The target was a GNAT family N-acetyltransferase from Bacteroidota, possibly a single domain of it.

Target sequence: METIKPLNNISFSSIFSAFNKAFEDYEMQLNKNELHTMLRRRGFVPELSFGAFENKKLIAFTFNGIGFYNNIKTAYDTGTGTLKEYRGQGLATKIFKHSIPFLKKANVTQYLLEVLQHNPKAVSVYKNLGFEVSREFNYFSKL

Starting nanobody, numbered sequentially along the chain: DVQLQASGGGSVQAGGSLRLSCVASQNIYSFMFMGWYRQVPGSQRERVALIPAGSMLYAGSVEGRFTISRDNAKNSIYLQMNNLKPEDSAVYYCRAGSRRSYWGQGTQVTVSS

All structures and outcomes reflect a computed view of the interface rather than laboratory measurement.

With the first candidate, A53Y in CDR2, predicted binding stayed about the same. Tyr53 kept the alanine's backbone hydrogen bond to target Arg42 and added packing against target Met38, while binder Met32 gained contact with target Phe23. The larger side chain was accommodated without evident benefit, and the starting design remained the parent sequence.

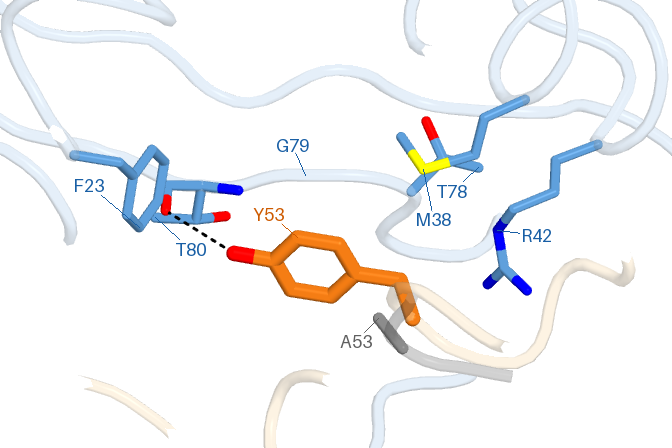
A53Y near target Phe23, Met38, Arg42 and Thr78 to Thr80, with the old side chain gray, the new one orange and target residues blue. These views use one predicted model apiece and draw its polar contacts as dashes; the text goes by what most predictions agree on, which may be fewer bonds.

Under M32R in CDR1, the modelled complex held about as well as before. Methionine had packed against target Tyr26, and arginine reached both Tyr26 and Phe23. Arginine's long side chain can lie against aromatic rings, but the extra contact brought no clear gain, and the substitution was not retained.

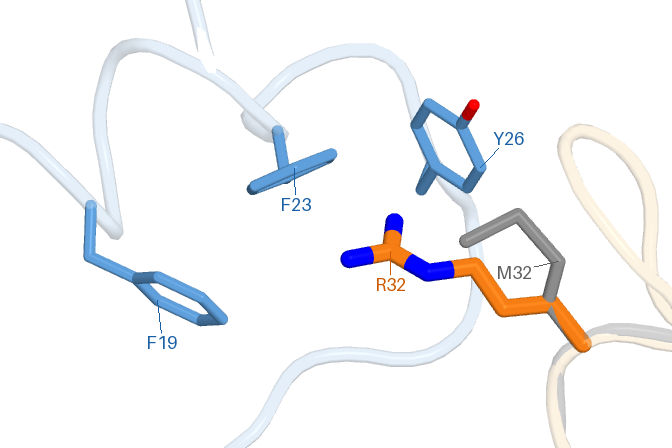
M32R beside target Phe19, Phe23 and Tyr26.

The binder bearing R95F in CDR3 was predicted to fall far short of the parent sequence. Arg95 had hydrogen-bonded to the backbone of target Glu27 and packed against Met28. With phenylalanine, no reliable binding arrangement emerged. Its ring cannot donate that hydrogen bond, which may have helped anchor CDR3.

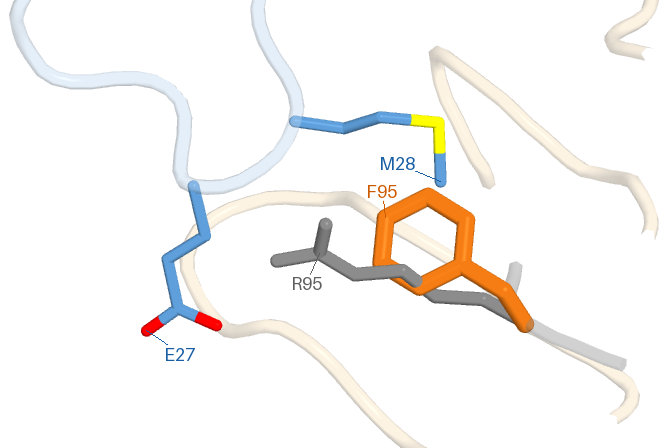
R95F laid onto the earlier design's pose, with target Glu27 and Met28.

R95F/R100K ranked as a heavy loss for predicted binding. Binder Arg100 had rested against target Glu27, but this candidate, too, could not be placed on the target with confidence. R95F alone had been enough to cause this, and the lysine offered no rescue.

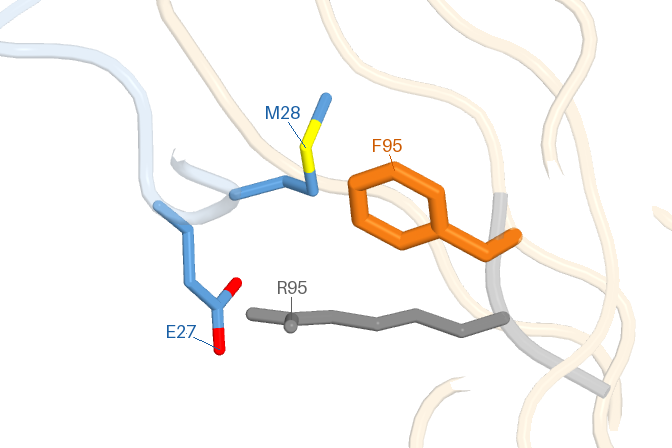
Position 95 of R95F/R100K, with target Glu27 and Met28.

With Y29F/P52F, predicted binding went up. In CDR1, Tyr29 had only grazed target Leu116 and Gln117, whereas Phe29 packed against Phe137. In CDR2, Pro52 had contacted target Leu30 and Met38, and Phe52 kept both while adding Phe19 and Met28. Each ring plausibly covered more hydrophobic surface, although their contributions were not separated. This candidate became the parent sequence.

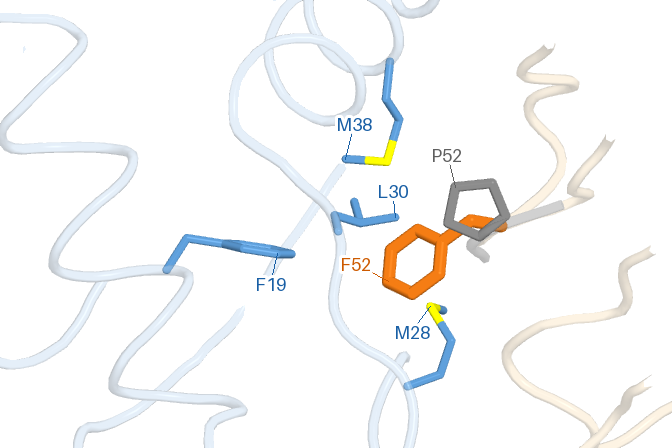
P52F among target Phe19, Met28, Leu30 and Met38.

R100K on its own left the modelled complex essentially as stable as before. In this background, arginine and lysine alike made only marginal contact with target Glu27. The exchange conserved the positive charge at an apparently peripheral position and was not carried forward.

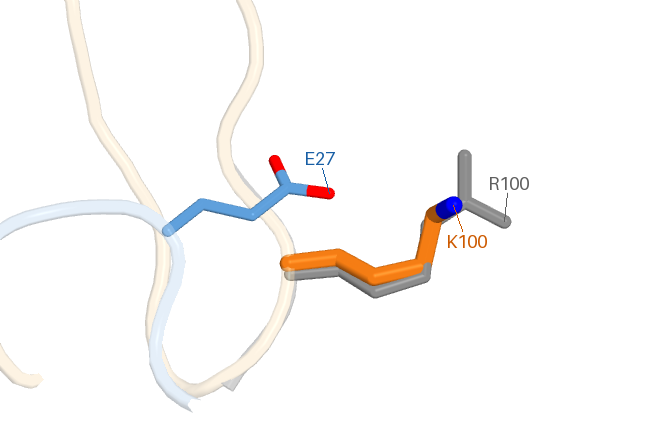
R100K beside target Glu27.

The binder bearing S101G in CDR3 greatly underperformed the parent sequence in the predictions. Ser101 had hydrogen-bonded to target Glu27 through both backbone and side chain, whereas glycine made no lasting contact. The nanobody shifted, and its Arg95 lost the bond to the Glu27 backbone and the packing against Met28. New contacts, including a salt bridge from binder Arg70 to target Glu114, did not compensate. Losing the hydroxyl and gaining flexibility probably loosened the loop's hold.

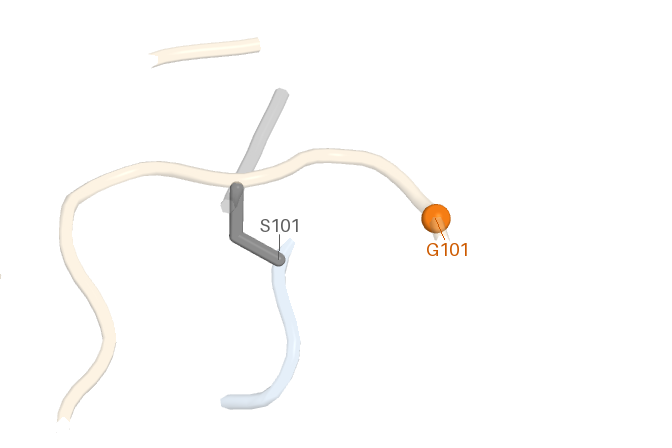
S101G with the old binder laid onto the new pose, where no target residue is close enough to be drawn.

L50G in CDR2 counted as a severe setback for predicted binding. Leu50 had packed against target Met28, and with glycine the binding arrangement became uncertain. Removing the side chain probably left a gap in the hydrophobic contact and may also have destabilized the nanobody locally.

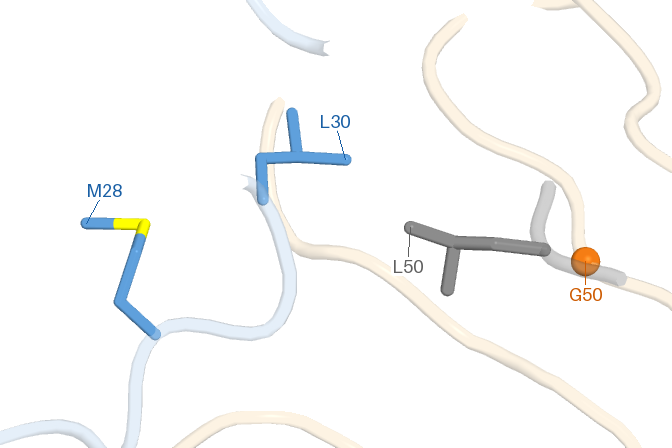
L50G near target Met28 and Leu30.

On introduction of M32R/S55A, computed binding rose. Met32 had packed against target Tyr26 only, while Arg32 also reached Phe23 and Leu116. In CDR2, Ser55 had by now only brushed target Met38 and Arg42, and Ala55 packed against both, as suits a small nonpolar group. The earlier neutrality of M32R hinted at a role for the alanine, but the background had changed and S55A was never tested alone. Both substitutions entered the parent sequence.

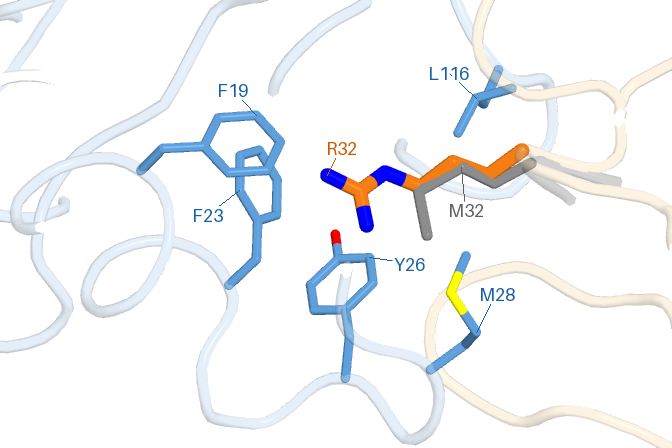
M32R with target Phe19, Phe23, Tyr26, Met28 and Leu116.

Owing to A53Y, applied to this new parent sequence, the modelled complex strengthened. Alanine had offered only its backbone hydrogen bond to target Arg42. Tyrosine kept this, packed against target Phe23, Met38, Asp77, Thr78 and Gly79, and hydrogen-bonded to the Thr80 backbone. Binder Asn27 also gained a hydrogen bond to target Gln117, although some packing was lost elsewhere, including that of binder Arg32 with target Phe23.

The same substitution had been neutral in the starting design, so the intervening changes presumably allowed the ring to settle into a site that suited both its bulk and its hydroxyl. It was carried forward.

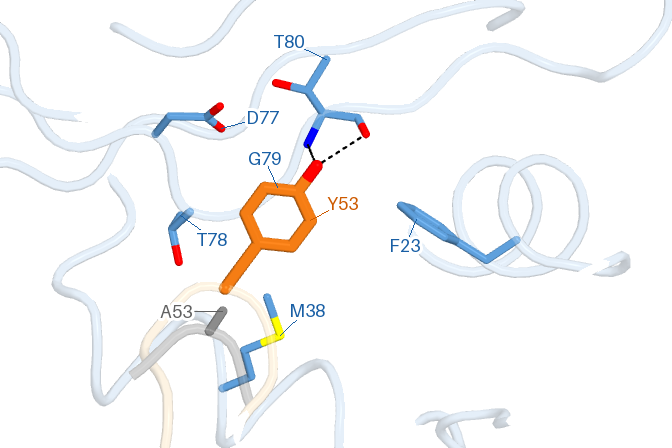
A53Y among target Phe23, Met38 and Asp77 to Thr80.

The binder bearing F31D/Y53W was predicted to perform far below the parent sequence. Phe31 in CDR1 had lightly touched target Leu116, and aspartate made no stable contact. Trp53 retained packing only with target Thr78 and Gly79 and lost both of the tyrosine's hydrogen bonds. Binder Arg32 and Phe52 also lost contact with target Tyr26 and Phe23, respectively. The bulkier indole may have fitted poorly, but the new charge at position 31 could have shared the blame.

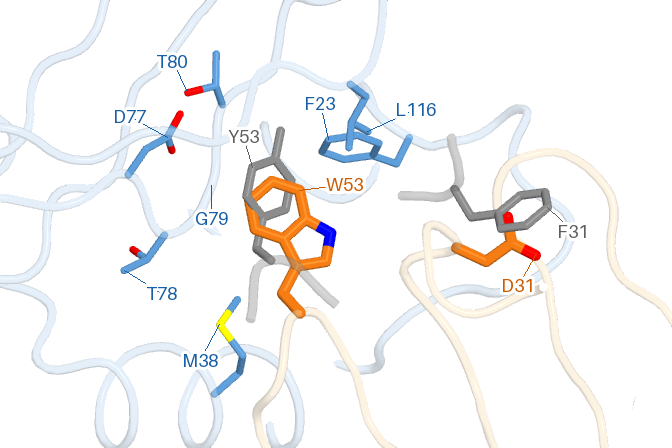
F31D/Y53W with target Phe23, Met38, Asp77 to Thr80 and Leu116.

M56D in CDR2 was judged a loss for predicted binding. Both methionine and aspartate hydrogen-bonded to target Arg41 through the backbone, and the new carboxylate formed no salt bridge with it. Binder Leu57 and Arg95 lost packing against target Leu30 and Glu27, respectively. The contacts at position 56 itself did not explain the decline.

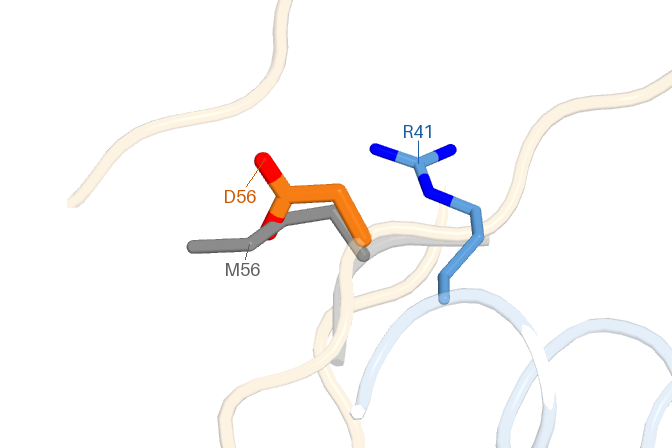
M56D beside target Arg41.

With L50M/R99N, predicted binding dropped sharply. Met50 packed against target Leu30 in place of leucine's partner, Met28. In CDR3, Asn99 preserved arginine's packing against target Tyr26 and its backbone pairing with Glu27, but gave up the salt bridge and packing with Asp25. Removing a positive charge from beside target Arg87 was evidently not enough to compensate. Binder Phe52 also lost contact with target Phe23. Either substitution could have driven the decline.

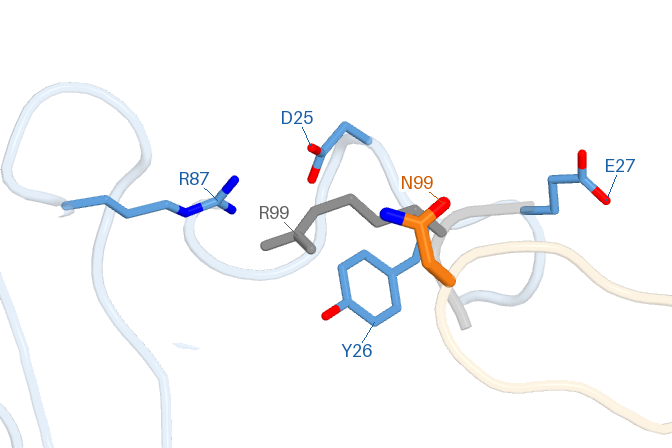
R99N with target Asp25, Tyr26, Glu27 and Arg87.

Under G54P/Y58E, both in CDR2, the modelled complex weakened greatly. Gly54 had grazed target Arg42, and proline made only glancing contact with Arg42 and Glu114. Glu58 formed salt bridges with target Arg41 and Arg42, where tyrosine had scarcely reached Arg41. However, binder Phe52, Tyr53 and Ala55 all lost their packing against target Met38. Proline may have distorted the loop, or the salt bridges may have drawn it out of place. The lost hydrophobic contact appeared to outweigh the charge pairing.

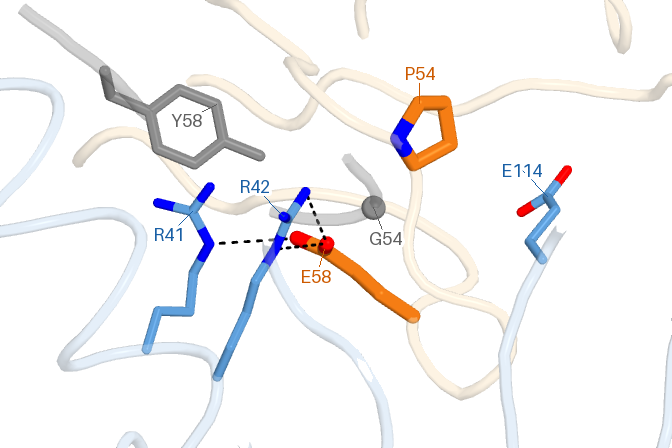
G54P/Y58E with the old binder laid onto the new pose, near target Arg41, Arg42 and Glu114.

The binder bearing Y53N/L57Y trailed the parent sequence by a wide predicted margin. Asn53 lost the tyrosine's packing and hydrogen bonds, merely skimming target Arg42, Gly79 and Glu114. In the same loop, Tyr57 kept leucine's contacts with target Thr37 and Met38 but exchanged Leu30 for Glu34. Asparagine was probably too small and polar to replace the ring, although an effect of L57Y could not be excluded.

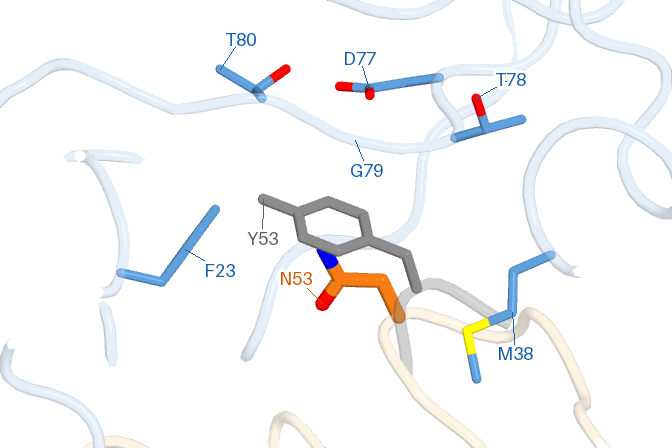
Y53N with target Phe23, Met38 and Asp77 to Thr80.

The best design overall carried Y29F/M32R/P52F/A53Y/S55A. It was predicted to bind far better than the starting nanobody, with a confidently modelled interface.

Final sequence: DVQLQASGGGSVQAGGSLRLSCVASQNIFSFRFMGWYRQVPGSQRERVALIFYGAMLYAGSVEGRFTISRDNAKNSIYLQMNNLKPEDSAVYYCRAGSRRSYWGQGTQVTVSS

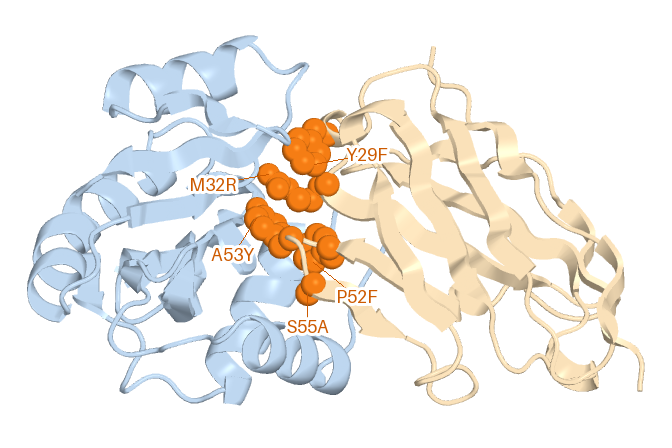
The final complex, with the target pale blue, the binder pale orange and the side chains that differ from the start as orange spheres.

The predictions favored hydrophobic coverage of target Phe19, Phe23, Met28, Leu30 and Met38 by CDR2, with leucine at binder positions 50 and 57, phenylalanine at 52 and a small alanine at 55. In that setting, position 53 favored tyrosine, which combined packing with a hydrogen bond to the target's Thr80 backbone. In CDR1, the favored design placed Phe29 against target Phe137 and Arg32 against target Tyr26 and Leu116.

The target's Asp25 to Glu27 loop appeared to need polar partners in CDR3: hydrogen-bond donors at binder Arg95 and Ser101 and, less certainly, a positive charge at 99. Position 100 accepted arginine or lysine. Salt bridges from framework Arg47, Glu63 and Arg70 to target Glu34, Arg41 and Glu114, respectively, were present but untested.

The predictions disfavored glycine at binder position 50 or 101, phenylalanine at 95 and aspartate at 56. The paired substitutions further argued against replacing Tyr53 with tryptophan or asparagine, and against gaining salt bridges to target Arg41 and Arg42 at the expense of packing on Met38.